Antibody Fv designs against the ATG5 UblA domain

The site on this Colletotrichum autophagy protein, an ATG5 UblA domain-containing protein, posed a mixed chemical problem. Nonpolar side chains lay among lysine, arginines and polar backbone, so a binder had to cover greasy surface without stranding polar groups. All structures and binding outcomes here were computed, and none came from an assay.

Target sequence: MDSIPQTLWDAKVPLHITHPSHPNTPLITSLPRFSYLALLVPRCSAFFRSQVSAFHHEELLLRNLPLGLLVDLYQPSLPWRLTVSDGDSWDISDTFLNCVKEVS

Starting design: VH: QVQLQESGPGLVKPSETLSLTCTVSGFSFSSSLWSWIRQPPGKGLEWIGYIFYKGLTNFHSPLKSRVTISVDTSKNQFSLKLSSVTAADTAVYYCAKADLDSESSEYGGPNFDYWGQGTLVTVSS VL: DIQMTQSPSSLSASVGDRVTITCRASENIYNNLAWYQQKQGKAPKLLLYAADKLEDGVPSRFSGSGSGTDYTLTISSLQPEDFATYFCQHSYSIPWTFGQGTKLEIK

The predicted pose of the binder on its target:
Amino acid sequence: MDSIPQTLWDAKVPLHITHPSHPNTPLITSLPRFSYLALLVPRCSAFFRSQVSAFHHEELLLRNLPLGLLVDLYQPSLPWRLTVSDGDSWDISDTFLNCVKEVS
Amino acid sequence: QVQLQESGPGLVKPSETLSLTCTVSGFSFSSSLWSWIRQPPGKGLEWIGYIFYKGLTNFHSPLKSRVTISVDTSKNQFSLKLSSVTAADTAVYYCAKADLDSESSEYGGPNFDYWGQGTLVTVSS
Amino acid sequence: DIQMTQSPSSLSASVGDRVTITCRASENIYNNLAWYQQKQGKAPKLLLYAADKLEDGVPSRFSGSGSGTDYTLTISSLQPEDFATYFCQHSYSIPWTFGQGTKLEIK
Repeated sequence: MDSIPQTLWDAKVPLHITHPSHPNTPLITSLPRFSYLALLVPRCSAFFRSQVSAFHHEELLLRNLPLGLLVDLYQPSLPWRLTVSDGDSWDISDTFLNCVKEVS
Repeated sequence: QVQLQESGPGLVKPSETLSLTCTVSGFSFSSSLWSWIRQPPGKGLEWIGYIFYKGLTNFHSPLKSRVTISVDTSKNQFSLKLSSVTAADTAVYYCAKADLDSESSEYGGPNFDYWGQGTLVTVSS
Repeated sequence: DIQMTQSPSSLSASVGDRVTITCRASENIYNNLAWYQQKQGKAPKLLLYAADKLEDGVPSRFSGSGSGTDYTLTISSLQPEDFATYFCQHSYSIPWTFGQGTKLEIK
């Protein structure tokens, strides 16, 4: 068995996350490529003291895909500078909730 | 085992640039936050700034215009440059490392779990 | 900038005493607080992070508590090696700042 693809999925992506209402409070972390940004929503909401619902690369709303796939699609500079938003909770909340329920 | 060691000149003339290097062993730069912190003699600690990964930096606001922090991964080193120094920049300078544990970071920001020994830099004419 | 104010600035205590040091932030820091010990001539050593989490290898006589703007470091039974200066630090917003320090002297 060749472990090269699995090793790439285990690699960590350095993340620098900001909220527009709190420009001086960056959340600095890293996640494996197989992870999802949605798993950071509770941490971001607690840290930024808001109801975080979405992640943006520049102005683009990111879909709930594996982090490694998002990195490969957007090829960002590392550490990846992401912005969170408190978007319409109906659309984004339902998307995350449905995704979590389907996986579990 | 992570070890950090500061090196550089102990005496710098006013208006010149203070330049220090931190040599790191036992860890890679790719998943950590690296910082410089200083302590004037007999006084408290002052955070100078950090570099995350290879190039994302943030600095203490009063120092921002005079500070550069950079990384040389081939030498396992990160460096501090502080320009236009005055006597107020006389201090013990520490390099430090913080871990970024993705599973436990909900409780807060970085904590500096490894420190160098510190090096005194005196700014004197 | 968030200012960190420690109290007291210094204190004397005997071996076996319970010691309490407080740290007040000028704004809520939401438990983004660390405590450091610094012995004279040495680098600071991390004791606690996230307000109340004990760093590996730190004796259990050290504990932290608090929330919001008010935080406390407690040494439950002072030992001779605990003679040092103690600093709190927040890491919530840039810049990350330290308290002015509390010097603990043994009677």

Numbering is sequential along each chain. Binder residues carry VH or VL, and unprefixed residues belong to the target. Each candidate was built on, and compared with, the working design, the best one up to that point.

The first candidate combined VH Y50→V + VL S93→T. The tyrosine had rested against I28, while the serine grazed N24 and T25. The pair made predicted binding weaker. Neither replacement kept a stable contact, the pose shifted, and VH Y53 left P14. Valine may have been too short to reach I28.

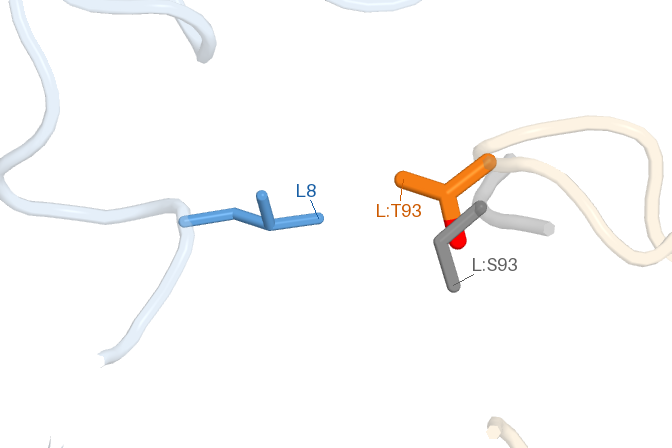
VL S93→T near L8, with the old binder overlaid on the new pose, the old side chain gray, the new one orange and the target blue. Throughout, dashed lines are the polar contacts of just the one model drawn; a bond that most other predictions lack is treated as absent in the text.

VL I94→D replaced a CDR-L3 residue that lay against P26 and shared a backbone hydrogen bond with N24. The modelled consequence was a loss of binding. Aspartate only skimmed both residues, suggesting that a carboxylate was a poor partner for the proline ring.

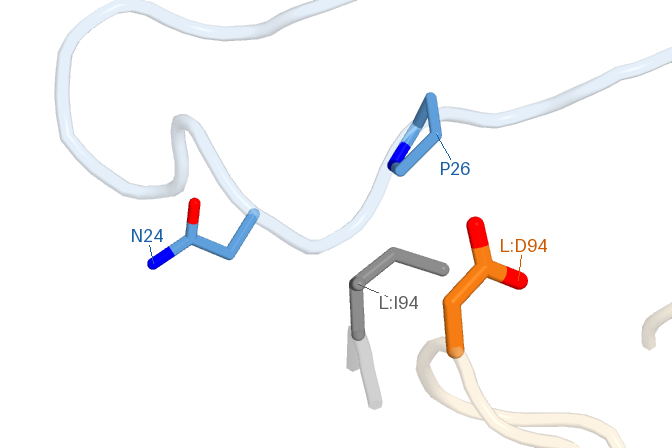
VL I94→D beside N24 and P26.

VL N28→K + VL Y30→Q changed CDR-L1, where the asparagine had no regular partner and the tyrosine leaned on R49. Predicted binding was up, and this became the working design. Glutamine kept the R49 contact and hydrogen-bonded to the A46 backbone. That bond may have outweighed placing lysine near the like-charged R49, though the swaps were not separated.

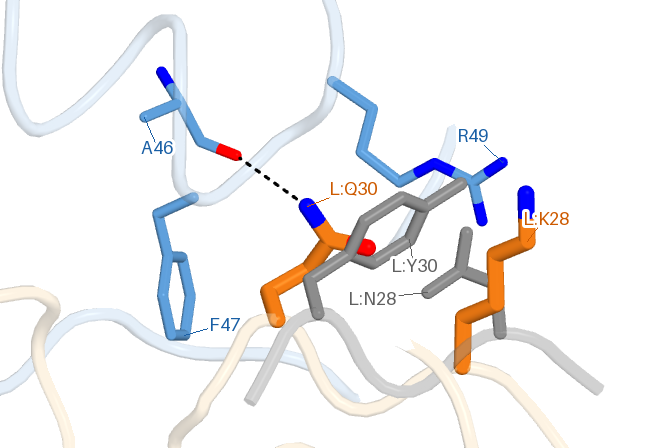
VL N28→K + VL Y30→Q with A46, F47 and R49.

In VH S28→H + VL Y92→F, the serine had brushed L8, while the tyrosine touched T25 and F47 and hydrogen-bonded to the F47 backbone. Binding appeared diminished in the model. Histidine merely grazed W9. Phenylalanine preserved the packing but lacked the hydroxyl for that bond, a plausible cost.

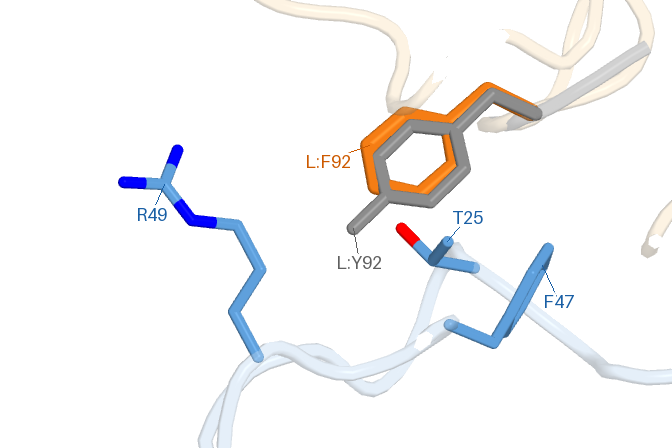
VL Y92→F with T25, F47 and R49.

VH Y53→S + VL S93→R replaced a CDR-H2 ring lying against W9, P14, L78 and P79, and a serine touching T25. Predicted binding became much weaker. Arginine reached N24 and T25, but the new serine scarcely met P14 and P79, probably leaving that nonpolar patch uncovered.

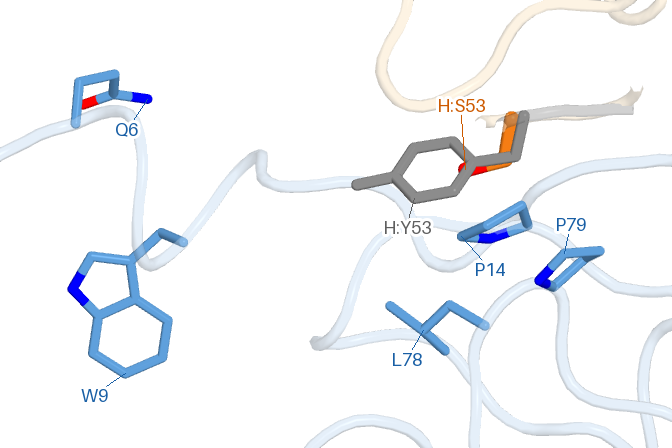
VH Y53→S with W9, P14, L78 and P79.

VH S28→G + VH Y50→R altered the light touch on L8 and the aromatic contact with I28. The computed result was a large loss. The complex could not be modelled reliably, so contacts offered no explanation, although charge beside I28 was a reasonable suspect.

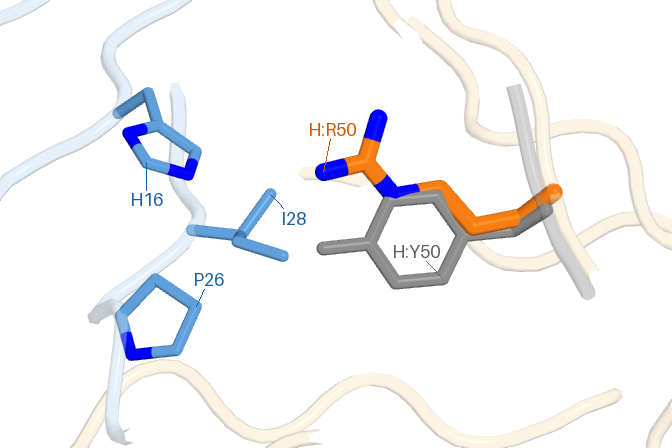
VH Y50→R overlaid on the earlier pose, near H16, P26 and I28.

VH Y53→F removed just the hydroxyl from the ring on W9, P14, L78 and P79. Predicted binding was essentially flat, and tyrosine stayed. Phenylalanine kept all but W9, suggesting that the ring mattered more than its hydroxyl.

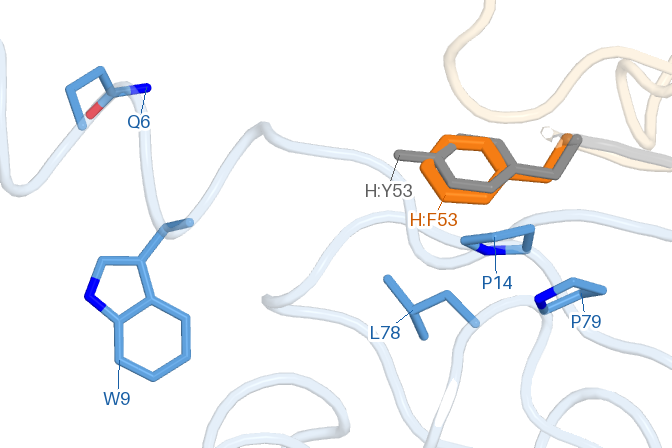
VH Y53→F with W9, P14, L78 and P79.

VH G108→T changed a CDR-H3 glycine that had lightly touched R43. With it, modelled binding appeared enhanced, and the swap entered the working design. Threonine found no consistent partner, so contacts did not explain the gain. It may have restricted the loop's flexibility.

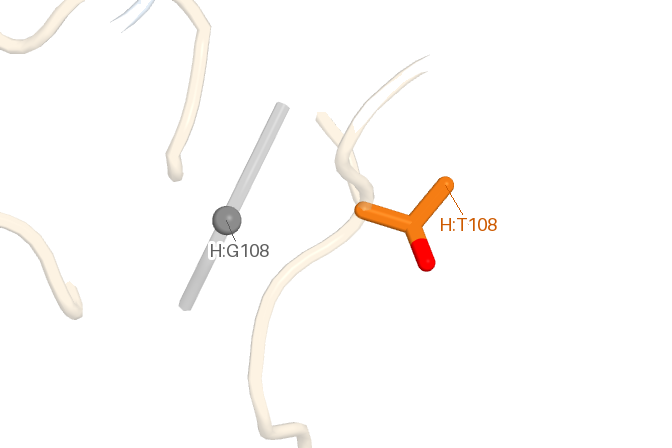
VH G108→T, with the old binder overlaid on the new pose and no target residue near enough to draw.

VH L56→D + VL K28→N replaced a leucine lying across H16, P79 and R81 and reverted the lysine near R49. The pair weakened predicted binding. Aspartate kept P79 and formed a salt bridge with R81, and asparagine settled against R49. However, VH F52 lost L15 and H16, and VH P110 lost I28. Better charge pairing apparently could not repay the lost packing.

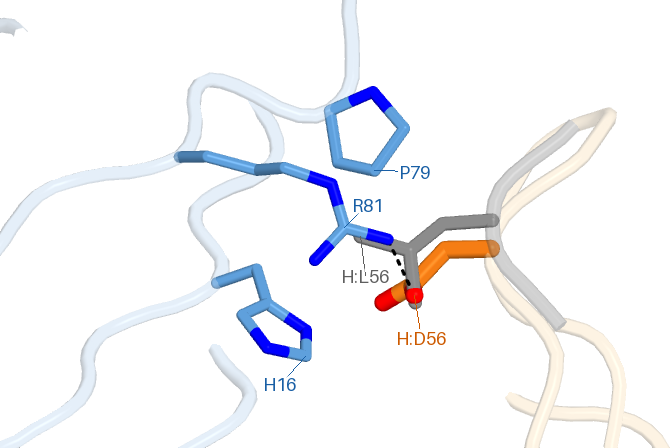
VL-side changes aside, VH L56→D with H16, P79 and R81.

VH N58→H + VL S93→N changed two peripheral residues, the former grazing H16 and the latter N24 and T25. A large loss was predicted. Histidine still only brushed H16, and asparagine met T25. Elsewhere, VH F52 lost H16, VH L56 lost R81 and VH P110 lost I28, so the cost may have been indirect.

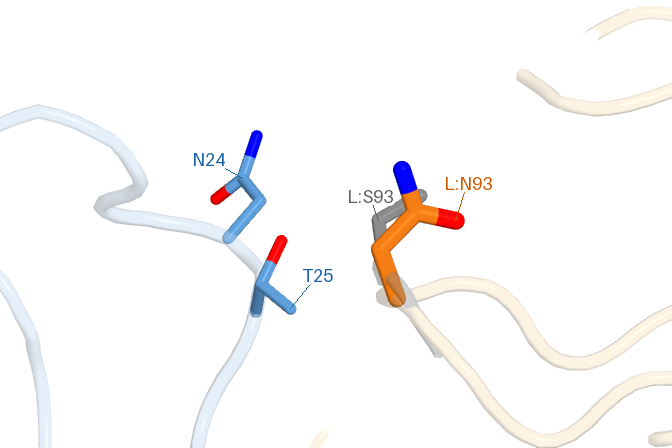
VL S93→N beside N24 and T25.

VH S31→I + VH G109→Q replaced a CDR-H1 serine skimming K12 and S30 and a CDR-H3 glycine with no lasting contact. Computed binding rose, and both swaps joined the working design. Isoleucine nestled against K12, V13, P14 and S30. Glutamine hydrogen-bonded to R43 and the backbone of P26 and I28, and lay against F47. VH Y107 left L27 and I28, while the backbone of VH L100 bonded to S30, and that of VH D101 and VH S102 to K12. Added packing and a reseated loop could both have helped.

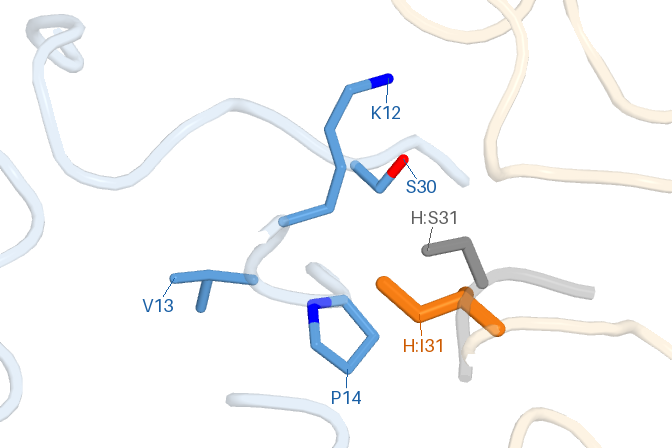
VH S31→I with K12, V13, P14 and S30.

In VH S105→R + VL N32→L, the serine had hydrogen-bonded to S30 and, through its backbone, to T29 and R43. The asparagine had touched F47. Predicted binding appeared diminished. Leucine kept F47, but arginine made no stable contact, and VH S102 and VH E106 lost their bond and salt bridge to K12. Arginine was probably too large for the serine's place.

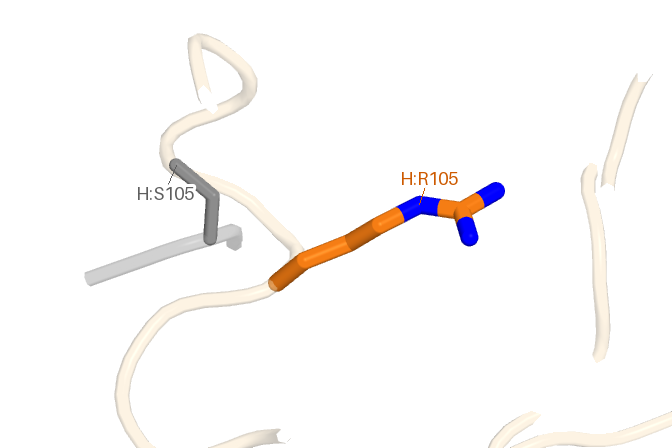
VH S105→R, with the old binder overlaid on the new pose and no target residue within drawing range.

VH S105→N + VL I94→Q changed the same serine and the isoleucine on N24 and P26. Modelled binding was weaker. Glutamine retained P26 and the backbone-to-backbone bond with N24. Asparagine disengaged, the same K12 links vanished, and VH Y107 lost its bond to R43. Even modest growth at VH 105 seemed to unsettle the loop.

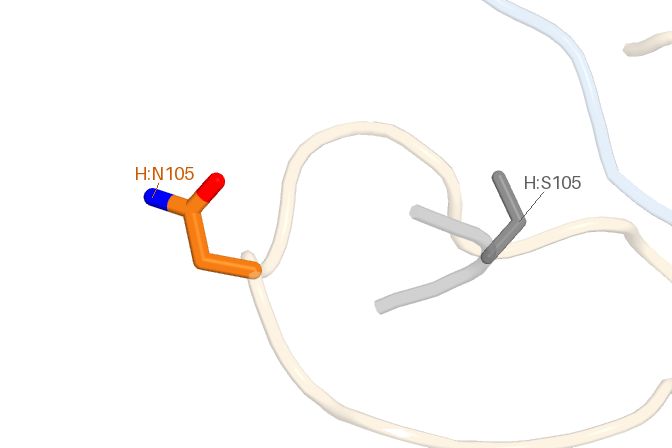
VH S105→N, with the old binder overlaid on the new pose and no target residue close enough to show.

VH Y50→F + VH D101→E altered the ring on I28 and an aspartate whose backbone bonded to K12. The predicted consequence was a large loss. Both contacts survived, yet VH S102 lost K12 and VH E106 lost K12 and L31. CDR-H3 seemed disturbed, but either conservative swap could have been responsible.

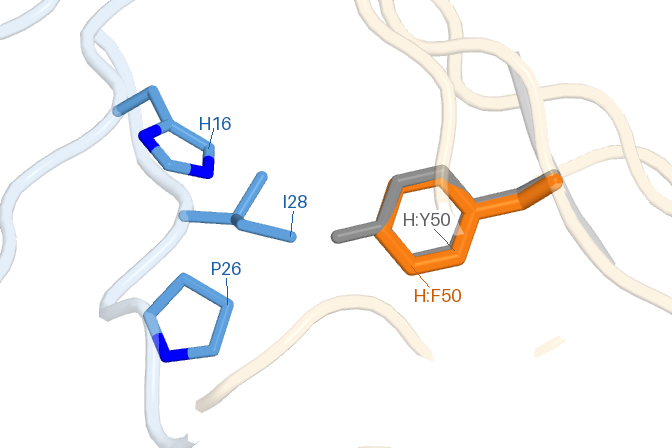
VH Y50→F with H16, P26 and I28.

VH Y50→R + VL I94→G replaced the side chains covering I28 and P26. Computed binding was down. Arginine only skimmed those residues, and glycine kept a backbone bond to N24 but gave up P26. VH L33 also left I28, and VH Y107 and VH Q109 lost bonds to R43. A new bond from VL S93 to T25 apparently could not compensate.

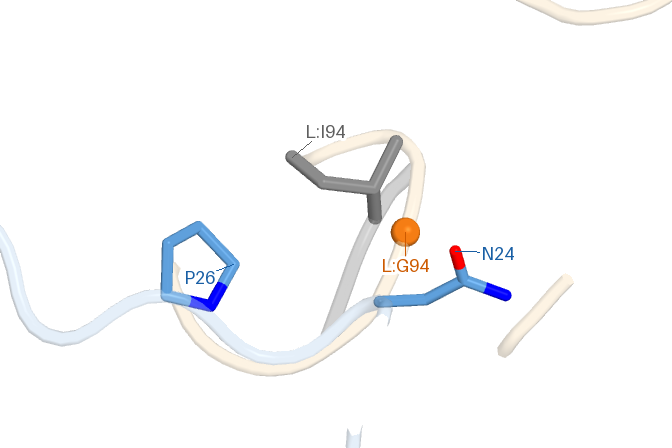
VL I94→G beside N24 and P26.

VH L56→I rebranched the side chain on H16, P79 and R81. Binding appeared about the same in the model, and leucine stayed. Those contacts persisted, though VH I31 left S30, suggesting that similar nonpolar bulk sufficed.

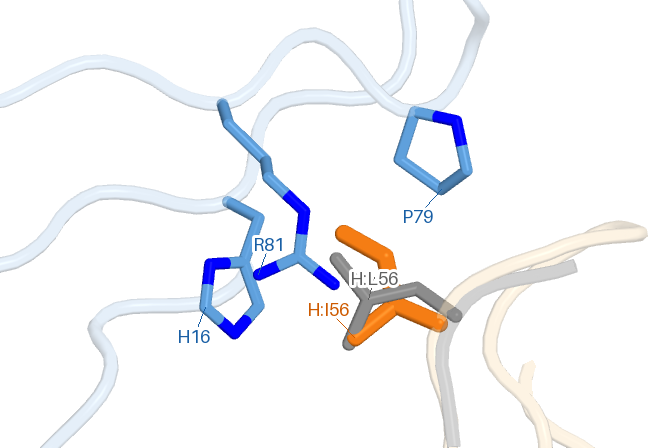
VH L56→I with H16, P79 and R81.

VH Y53→H + VH L56→I combined that swap with a change to the ring on P14, L78 and P79. Predicted binding was little different, and the working design stood. Both replacements kept their partners, while VH I31 again left S30. Histidine's flat ring probably covered the patch much as tyrosine and phenylalanine had.

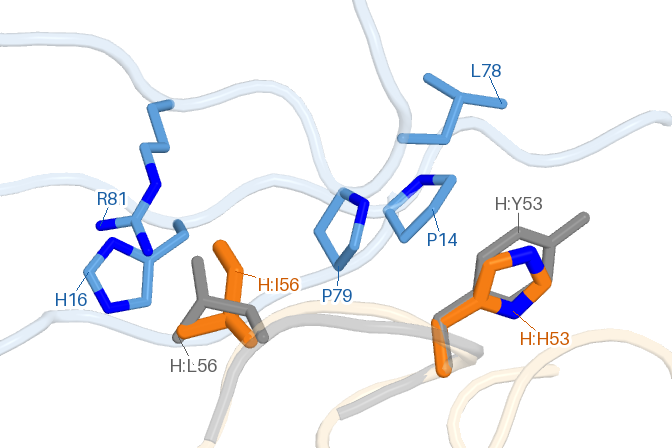
VH Y53→H + VH L56→I with P14, H16, L78, P79 and R81.

The best design carried VH S31→I + VH G108→T + VH G109→Q + VL N28→K + VL Y30→Q. It was predicted to bind far better than the start, through a confidently modelled interface.

Final design: VH: QVQLQESGPGLVKPSETLSLTCTVSGFSFSISLWSWIRQPPGKGLEWIGYIFYKGLTNFHSPLKSRVTISVDTSKNQFSLKLSSVTAADTAVYYCAKADLDSESSEYTQPNFDYWGQGTLVTVSS VL: DIQMTQSPSSLSASVGDRVTITCRASEKIQNNLAWYQQKQGKAPKLLLYAADKLEDGVPSRFSGSGSGTDYTLTISSLQPEDFATYFCQHSYSIPWTFGQGTKLEIK

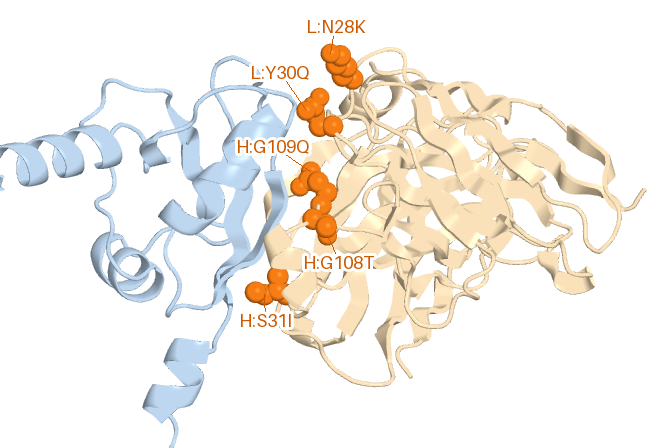
The final complex, with the target pale blue, the binder pale orange and the changed side chains as orange spheres.

The predictions favored nonpolar cover from K12 to H16 and over L78 and P79, supplied by VH I31, VH F52, a ring at VH 53, and leucine or isoleucine at VH 56. I28 was enclosed by VH L33, VH Y50, VH L100, VH P110 and VL W96, while VL I94 covered P26. Every candidate replacing VH Y50 fared worse, though each included another swap.

Around this core, the models favored neutral hydrogen-bonding side chains at VL Q30, VL Y92 and VH Q109, all reaching target backbone. They also favored threonine over glycine at VH 108, and a CDR-H3 that kept VH S105 small and VH E106 paired with K12. Much of this evidence came from paired swaps. On that basis, the changes to avoid were aspartate at VL 94 or VH 56, loss of the VH 53 ring, larger residues at VH 105 or VL 93, and any swap that loosened the hold of CDR-H3 on K12 and R43.